# Shaping a nanobody to a Pseudomonas DRBM domain-containing protein

A binder for this site on a Pseudomonas DRBM domain-containing protein faces a mixed surface. A helix, a strand edge and the C-terminal tail place nonpolar side chains among glutamates and lysines. Covering the nonpolar groups releases water, but burying a charge without a partner is costly.

Target sequence: MSLLLDRYYSHEIALEEGLTAYVHCDWINSEPGHVASEARIVVRQGDTENQIGRIKGPIQRDDANEQGTKIAEAWYAKQKGLTTE

Starting nanobody (VHH) sequence: QVQLVESGGGLVQAGGSLRLSCAASGRTSSIYAMGWFRQAQGKEREFVATITLSGGSKYYTNSVKGRFTISRDDATNTVYLQMNSLKPEDTAIYYCAAKDKSRRGILYTVGIADYWGQGTQVTVSS

Here is the predicted structure of the unmutated complex.
């Protein structure tokens, strides 16, 4: 159940070819796919995964995905030394 | 599907300015980010500038910072690249690109762009 829900509701952030971030939510049992008790932001490169952040719940899916995306983008911008504005 | 159409390229003297436009049409509500890449003759396509459409965050390659400005007009689904203080090394075909919001992230590399325009030539003469 949780693996299937995670794959179905997992949010993907494509940072570059071969480097993808994910928002992995741990769903509250009464609210599967809608409200998470926490979300982990991980980056995957090949077979390697590393956690780069965590969001403490309760948090709705869309809010977790939005916050998780900002975490992943900030992490990636820092890794690449991207110039803002 | 999303279609991107660039305009505004041309021939300009070094030190001059050009403004490029990229109009998006089709399923534009699916777009997370738009940006500009360029390809000089004999070189690989490289990142120039990008803007996220939800937050308006802007990112630039170092060689254009302070000279180029990316902006957008939400009402027309159009993104602009204002290019000032142009140098001969800015000569290239400039491509508009867009990234679908199903896989969000900074539109920084060629490999993660989902849609491309046809390109517009910019030539900077010395």
């Amino acid at each position: 159940m949780s693996l299937l829900l995670d794959r179905y509701y997992s949010h993907e952030i494509a940072l570059e070819e071969g480097l993808t971030a994910y928002v992995h939510c741990d769903w509250i049992n009464s609210e599967p796919g809608h409200v998470a008790s926490e979300a982990r932001i991980v980056v995957r490169q090949g077979d390697t995964e590393n956690q780069i952040g965590r969001i403490k719940g309760p948090i709705q899916r869309d809010d977790a995905n939005e916050q998780g995306t900002k975490i992943a983008e900030a992490w990636y911008a820092k890794q690449k030394g991207l110039t803002t504005e | 599907q999303v279609q991107l159409v660039e305009s505004g390229g041309g021939l300009v003297q070094a030190g001059g300015s050009l403004r490029l436009s990229c109009a998006a049409s089709g399923r534009t509500s699916s777009i997370y980010a738009m940006g500009w890449f360029r390809q000089a003759q004999g070189k690989e396509r490289e990142f120039v500038a990008t803007i996220t459409l939800s937050g308006g965050s802007k990112y630039y390659t170092n060689s254009v910072k302070g000279r180029f400005t990316i902006s957008r007009d939400d009402a027309t689904n159009t993104v602009y690249l204002q290019m000032n203080s142009l140098k001969p090394e800015d000569t290239a075909i400039y491509y508009c690109a867009a990234k679908d919001k199903s896989r969000r992230g900074i539109l920084y590399t060629v490999g993660i762009a989902d849609y491309w325009g046809q390109g517009t030539q910019v030539t900077v003469s010395s």

Residues are numbered sequentially along each chain, not by an antibody scheme, and all substitutions are in the binder. Every structure and every change in binding described here was computed, not measured.

In the starting design, which was the first lead, CDR3 lay against the target's strand around Ala14 and its helix around Tyr76. CDR2 and the adjoining framework met the target's tail, from Leu82 to Glu85.

## Trial 1: S54Y and I106L

Per the model, S54Y in CDR2 with I106L in CDR3 probably lowered affinity, and the pair was dropped. Binder Ser54 had made no steady contact, whereas Ile106 had rested against target Glu73, Tyr76, Ala77 and Leu82. Leucine branches farther from the backbone and may have fitted differently, but the variant could not be placed reliably, leaving the cause open.

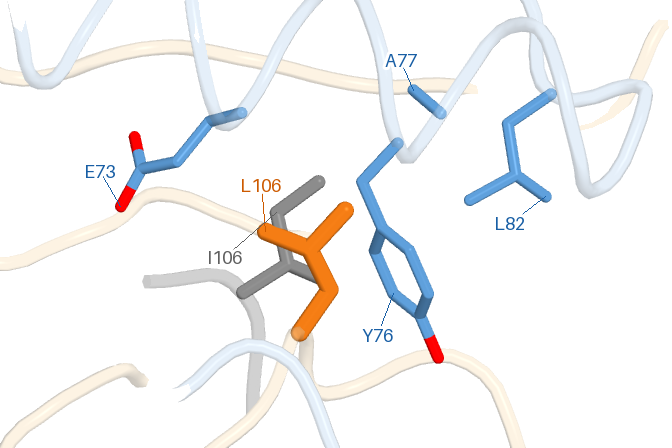
I106L near target Glu73, Tyr76, Ala77 and Leu82, with the old side chain gray, the new one orange and target residues blue. In every panel, a dashed line is a polar contact in that particular model; the text counts only contacts that most of the models share.

## Trial 2: G105K and I106N

The predicted effect of G105K and I106N, both in CDR3, was unfavorable, and neither was kept. The backbone of binder Gly105 had hydrogen-bonded to target Glu73. No dependable complex emerged. Lysine may have crowded the loop, or asparagine may have been too polar for the patch that Ile106 had covered.

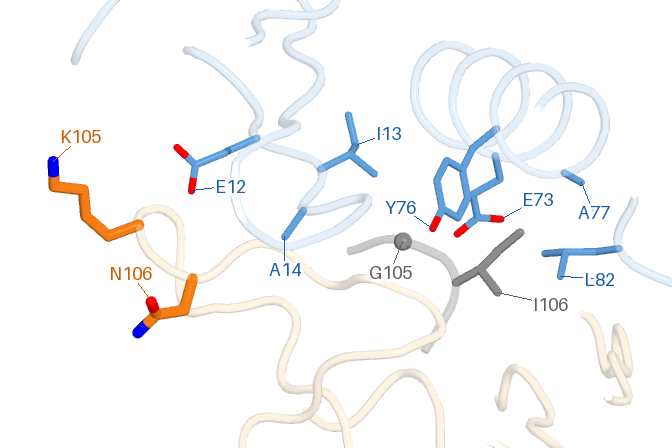
G105K and I106N laid onto the earlier pose, near target Ala14, Glu73, Tyr76 and Leu82.

## Trial 3: G105K and Y108N

With G105K and Y108N introduced into CDR3, predicted affinity fell, so the lead stood. Binder Tyr108 had lain against target Tyr76, Lys80 and Leu82, a surface that a short amide would cover poorly. The variant's placement was uncertain, however, and the lysine could equally have been responsible.

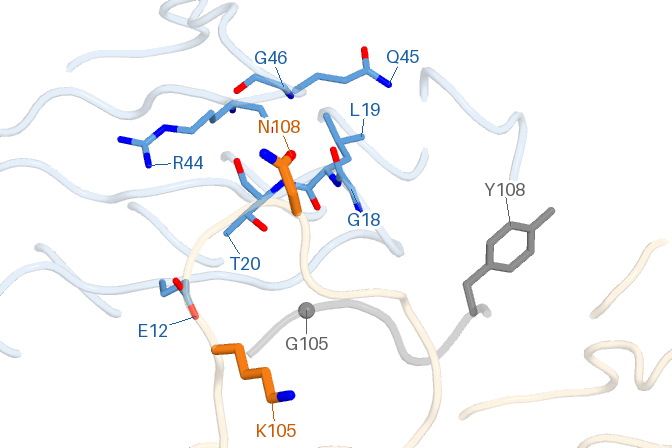
G105K and Y108N laid onto the earlier pose, with target Glu12, Thr20 and Arg44 among the residues drawn.

## Trial 4: K58T and Y108E

K58T in CDR2 with Y108E in CDR3 was predicted to reduce affinity relative to the current lead, and was discarded. Binder Lys58 had only grazed the target's tail. Glu108 might in principle have paired with target Lys80, but no trustworthy pose was found. Bringing a carboxylate toward target Tyr76 and Leu82 was one plausible cost.

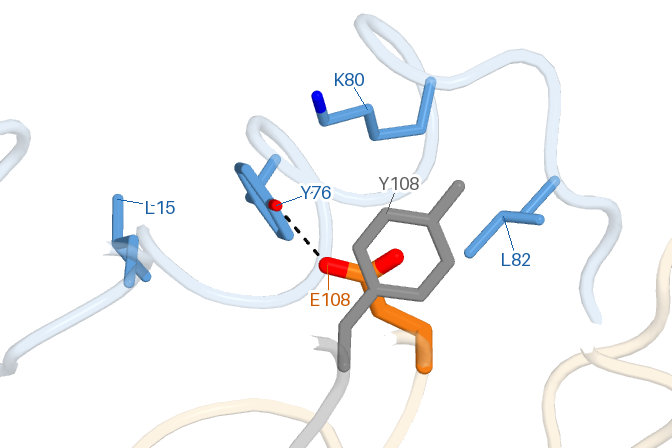
Y108E near target Leu15, Tyr76, Lys80 and Leu82.

## Trial 5: S54Y and Y108L

According to the model, S54Y with Y108L probably raised affinity, and this variant became the current lead. Binder Tyr54 reached target Glu66 and Lys70, where serine had offered no steady contact. Leu108 kept target Tyr76 and Leu82 and exchanged Lys80 for Ala77, a nonpolar setting that suits leucine. Elsewhere, binder Tyr60 gained a hydrogen bond to target Glu85, while Tyr32 lost its bond to target Glu73.

Neither substitution could be credited alone. Still, the presence of Tyr54 here suggested that I106L had been the liability in trial 1.

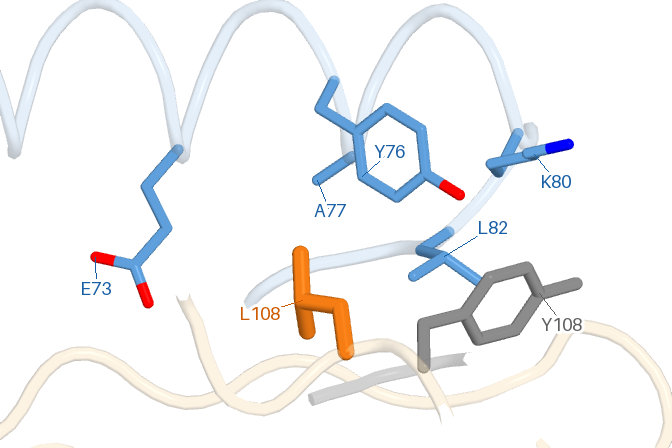
Y108L near target Glu73, Tyr76, Ala77, Lys80 and Leu82.

## Trial 6: Y32R and Y59W

Y32R in CDR1 with Y59W in CDR2 was computed to be strongly unfavorable for binding, and was rejected. Binder Tyr32 no longer had a steady partner, but Tyr59 lay against target Glu73, Ala77 and Thr84. The larger indole may not have fitted between helix and tail, although without a credible pose the arginine could not be excluded.

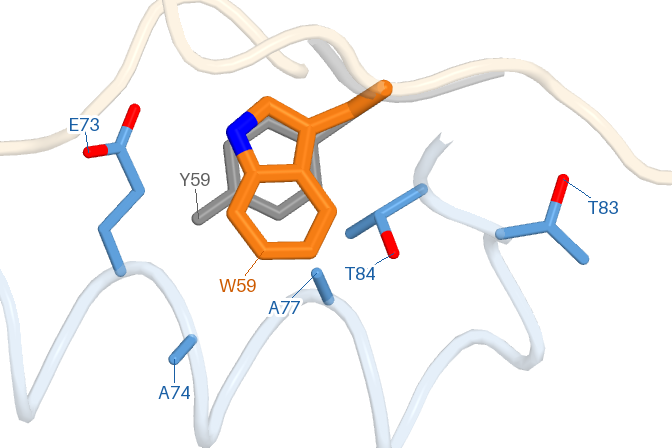
Y59W laid onto the earlier pose, near target Glu73, Ala77 and Thr84.

## Trial 7: R104K

With R104K in CDR3, predicted affinity dropped, and arginine was retained. In the current lead, binder Arg104 only brushed target His11 and Glu12, and the lysine variant had no well-defined placement. Lysine keeps the charge but lacks the flat guanidinium group and its range of hydrogen bonds. The sparse contacts did not explain the loss.

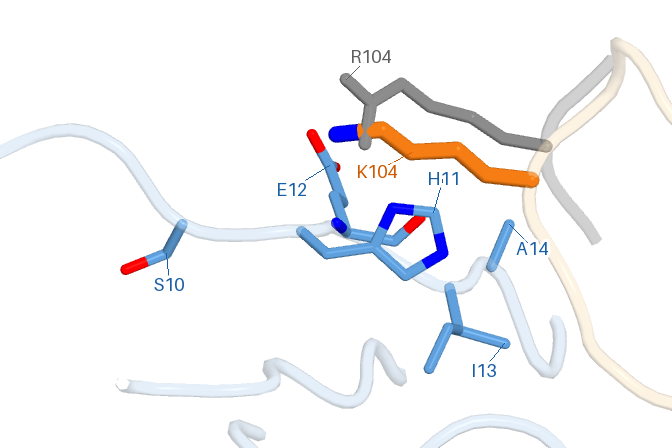
R104K laid onto the earlier pose, near target His11, Glu12 and Ala14.

## Trial 8: Y32M and Y59F

Compared with the current lead, Y32M with Y59F was predicted to enhance affinity, and both were carried forward. Binder position 32 still had no steady contact, and Phe59 touched target Glu73, Ala77 and Thr84 as tyrosine had, so the hydroxyl appeared dispensable.

The pose shifted: binder Thr52 gained a hydrogen bond to target Glu73, and Tyr54 left target Lys70 and reached His11. Binder Phe47 and Ile106 lost touch with target Leu82 and Glu73, respectively. The gain may have come from this reseating, but could not be assigned to either substitution.

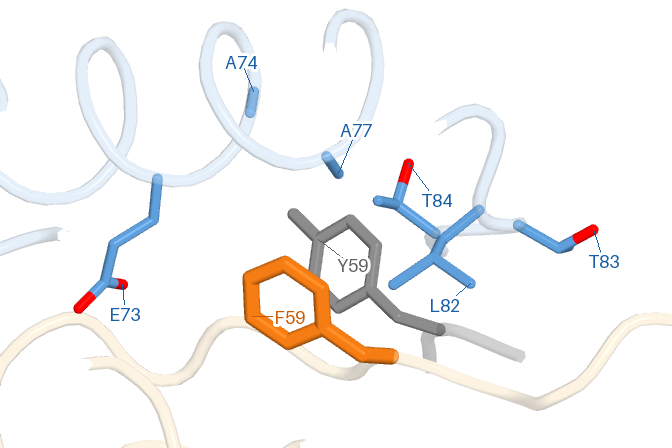
Y59F near target Glu73, Ala77, Leu82 and Thr84.

## Trial 9: F59I

Per the model, F59I probably boosted affinity by a large margin, making this the current lead. Binder Ile59 gave up target Glu73 and Thr84, kept Ala77 and added Leu82. A compact, branched hydrocarbon thus had nonpolar partners where the ring had pressed against polar ones.

Framework Phe47 also regained target Leu82, binder Leu108 met target Tyr76, and Lys58 formed a backbone hydrogen bond with target Glu85, although Arg104 lost a bond to target Thr20. The smaller residue probably let the tail settle closer. As the only substitution, it could take the credit.

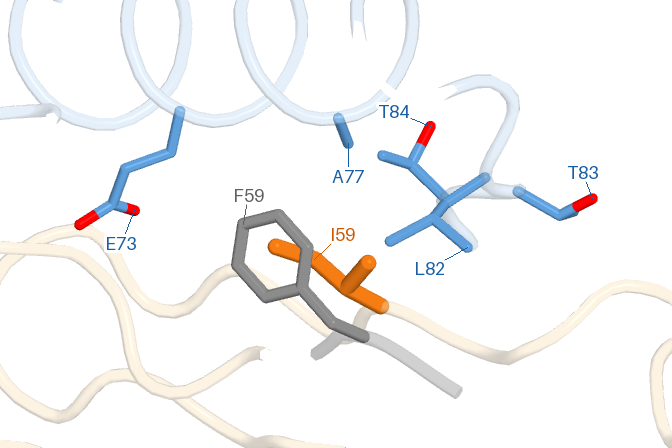
F59I near target Glu73, Ala77, Leu82 and Thr84.

## Trial 10: S57P

The modelled effect of S57P in CDR2 was highly unfavorable, and serine stayed. Binder Ser57 had hydrogen-bonded to target Glu73, whereas proline, which has no donor and constrains the backbone, touched target Thr84 instead. The pose moved, drawing binder Thr52 away from target Glu73 and Tyr54 away from His11 and Asn65. The damage apparently spread along the loop.

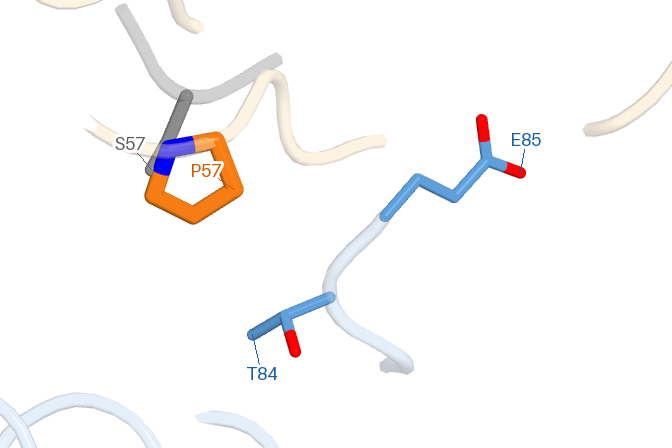
S57P near target Thr84 and Glu85, with the old binder laid onto the new pose.

## Trial 11: I106E

With I106E introduced, computed affinity declined, and the lead was unchanged. Binder Ile106 had covered target Leu15 and Tyr76 while hydrogen-bonding to Leu15, backbone to backbone. Glu106 instead sat beside the like charge of target Glu16. Binder Leu107 took over the bond to Leu15, but Gly105 lost its backbone bond to target Ala14. Repulsion and a slipped strand pairing probably both contributed.

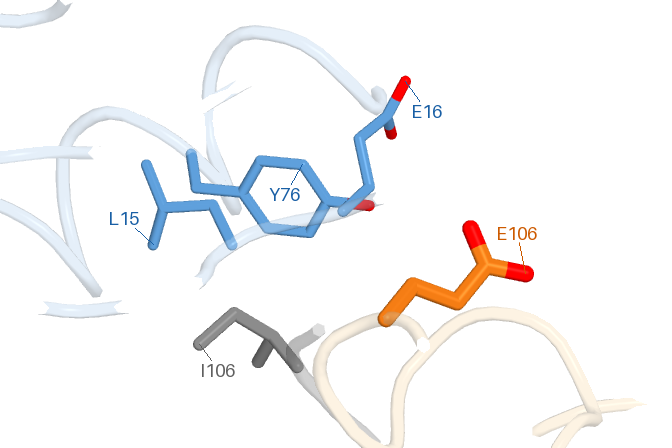
I106E near target Leu15, Glu16 and Tyr76, with the old binder laid onto the new pose.

## Trial 12: G105N and I106V

G105N with I106V was predicted to bind less tightly than the current lead, and was set aside. The binder's backbone bonds to target Ala14 and Leu15 gave way to glancing contact, and Arg104 lost its salt bridge to target Glu12. Valine may have been too short to reach target Tyr76, or the loop may have needed glycine's conformational freedom.

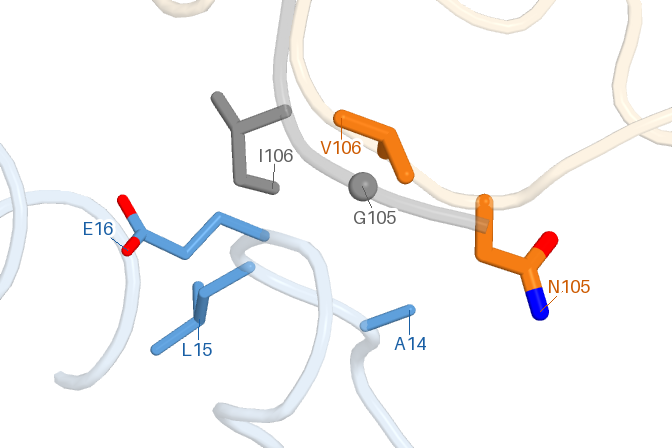
G105N and I106V near target Ala14, Leu15 and Glu16, with the old binder laid onto the new pose.

## Trial 13: T52E and Y54R

According to the model, T52E with Y54R, both in CDR2, probably lowered affinity sharply, and neither was adopted. Binder Arg54 formed a salt bridge with target Glu66 but gave up tyrosine's broad contact with target His11, Asn65 and Thr69. Glu52 could not donate threonine's hydrogen bond to target Glu73 and merely skimmed Lys70. The pose shifted, and the new ion pair evidently did not repay these losses.

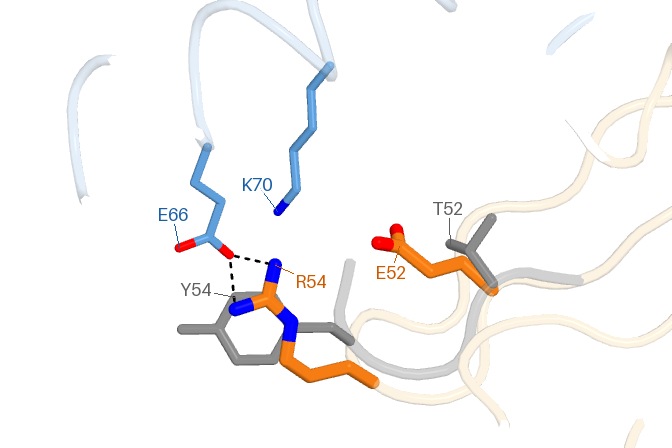
T52E and Y54R near target Glu66 and Lys70, with the old binder laid onto the new pose.

## Trial 14: S57N and L108F

S57N with L108F was computed to be unfavorable, so the lead remained. Binder Asn57 kept the hydrogen bond to target Glu73 and added one to the backbone of target Lys70. Phe108 retained target Tyr76 and Leu82 and also reached Ala77. These richer contacts did not explain the outcome, though the bulkier residues may have introduced strain.

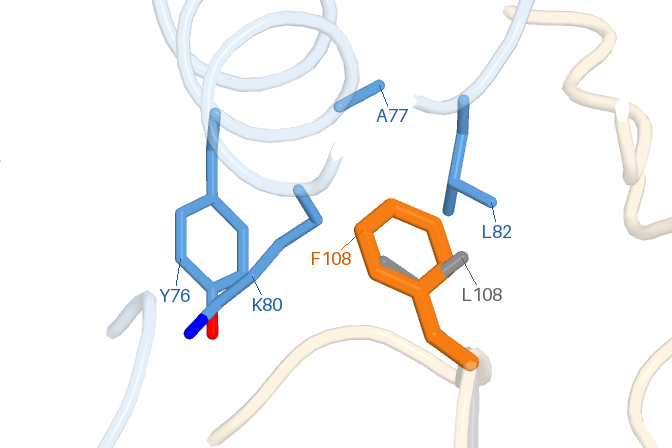
L108F near target Tyr76, Ala77, Lys80 and Leu82.

## Trial 15: I59F and R104W

With I59F and R104W introduced, predicted affinity fell steeply, and both were rejected. Binder Phe59 returned to target Glu73 and Thr84 at the expense of Leu82, reversing trial 9, which probably accounted for much of the drop. Trp104 lay against target Glu16 and Glu17, with no charge to replace arginine's salt bridge to target Glu12.

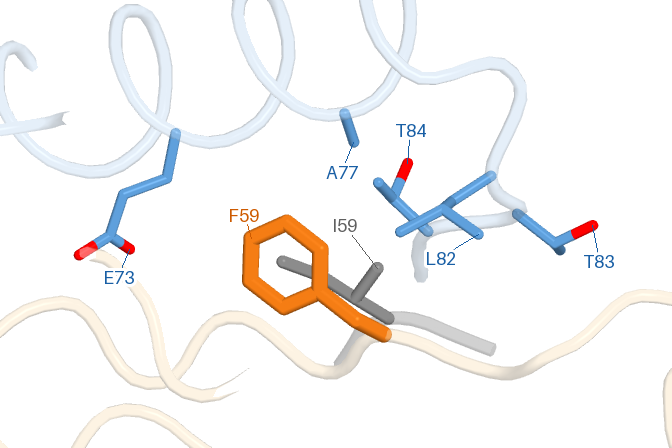
I59F near target Glu73, Ala77, Leu82 and Thr84.

## Trial 16: G55S

G55S in CDR2 was predicted to leave affinity about the same as that of the current lead, and was not taken forward. Binder Gly55 had only skirted the helix, while serine met target Thr69 and Lys70 and hydrogen-bonded to Glu73. Since binder Thr52 and Ser57 already served that carboxylate, another donor perhaps had little to add.

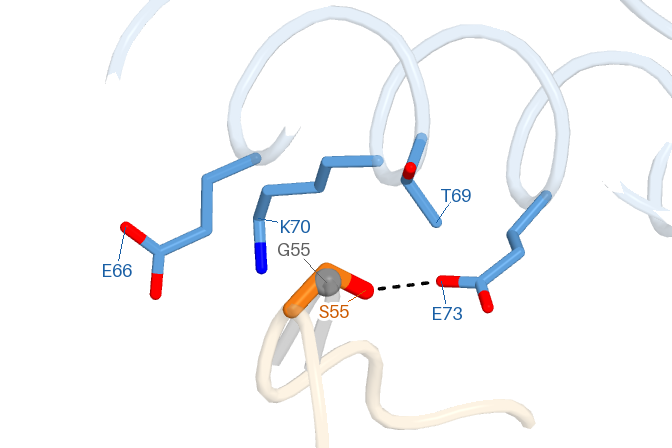
G55S near target Glu66, Thr69, Lys70 and Glu73.

## Trial 17: Y54R and I106W

Per the model, Y54R with I106W probably weakened binding greatly, and the pair was dropped. No reliable complex was obtained. Arginine removed the binder's ring from target His11, Asn65, Glu66 and Thr69, while tryptophan may have been too large for the space by target Leu15 and Tyr76. Their effects could not be separated.

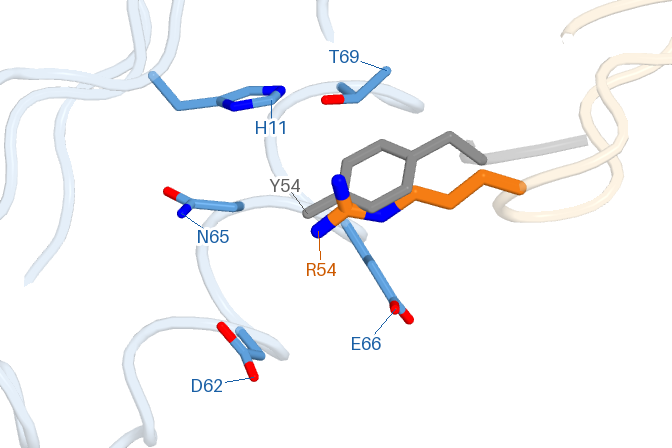
Y54R laid onto the earlier pose, near target His11, Asn65, Glu66 and Thr69.

## Trial 18: Y54D and G55M

The predicted effect of Y54D with G55M was strongly unfavorable, and the lead was kept. The variant's position on the target was unresolved. Binder Asp54 would have replaced a broad ring with a negative charge near target Glu66, and Met55 may have crowded the helix that glycine had only skirted.

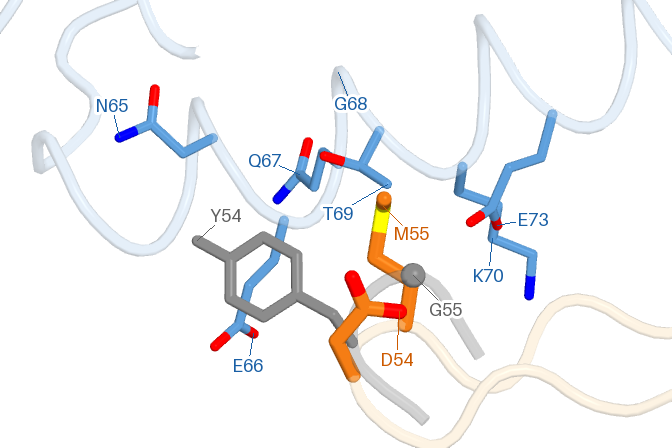
Y54D and G55M laid onto the earlier pose, near target Glu66, Thr69, Lys70 and Glu73.

## The resulting design

The best design was that of trial 9, which differed from the start by Y32M, S54Y, Y59I and Y108L. It was predicted to bind far better than the starting nanobody, and its interface was modelled with confidence.

Final sequence: QVQLVESGGGLVQAGGSLRLSCAASGRTSSIMAMGWFRQAQGKEREFVATITLYGGSKIYTNSVKGRFTISRDDATNTVYLQMNSLKPEDTAIYYCAAKDKSRRGILLTVGIADYWGQGTQVTVSS

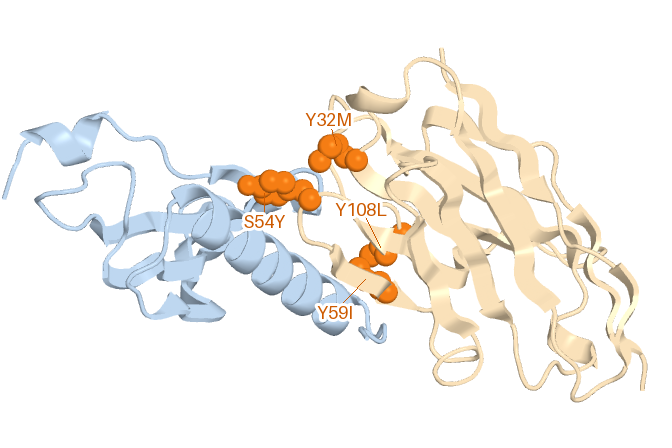
The final complex, with the target pale blue, the binder pale orange and the side chains that differ from the start as orange spheres.

## What this target asks of a binder

The predictions favored medium-sized aliphatic side chains over the target's nonpolar patch of Leu15, Tyr76, Ala77 and Leu82. The clearest evidence was for isoleucine at binder position 59. Ile106 and Leu108 covered the rest of the patch, helped by framework Phe47.

Along the helix, the favored binder residues were Tyr54, spread over target His11, Asn65, Glu66 and Thr69, and the small hydroxyl donors Thr52 and Ser57 at target Glu73. At the strand edge they were Arg104, paired with target Glu12, and Gly105 and Ile106, whose backbones bonded to target Ala14 and Leu15. Binder Lys58, Tyr60 and Asn62 held the target's tail through hydrogen bonds and a salt bridge.

The predictions argued against an aromatic ring at binder position 59, proline at 57, lysine at 104 and a negative charge at 106. Charged residues at 54, polar ones at 108 and replacements for Gly105 also fared poorly, though only in paired substitutions. Extra contacts alone did not improve predicted binding, which appeared to depend more on side chains that fitted without disturbing the backbone pairing.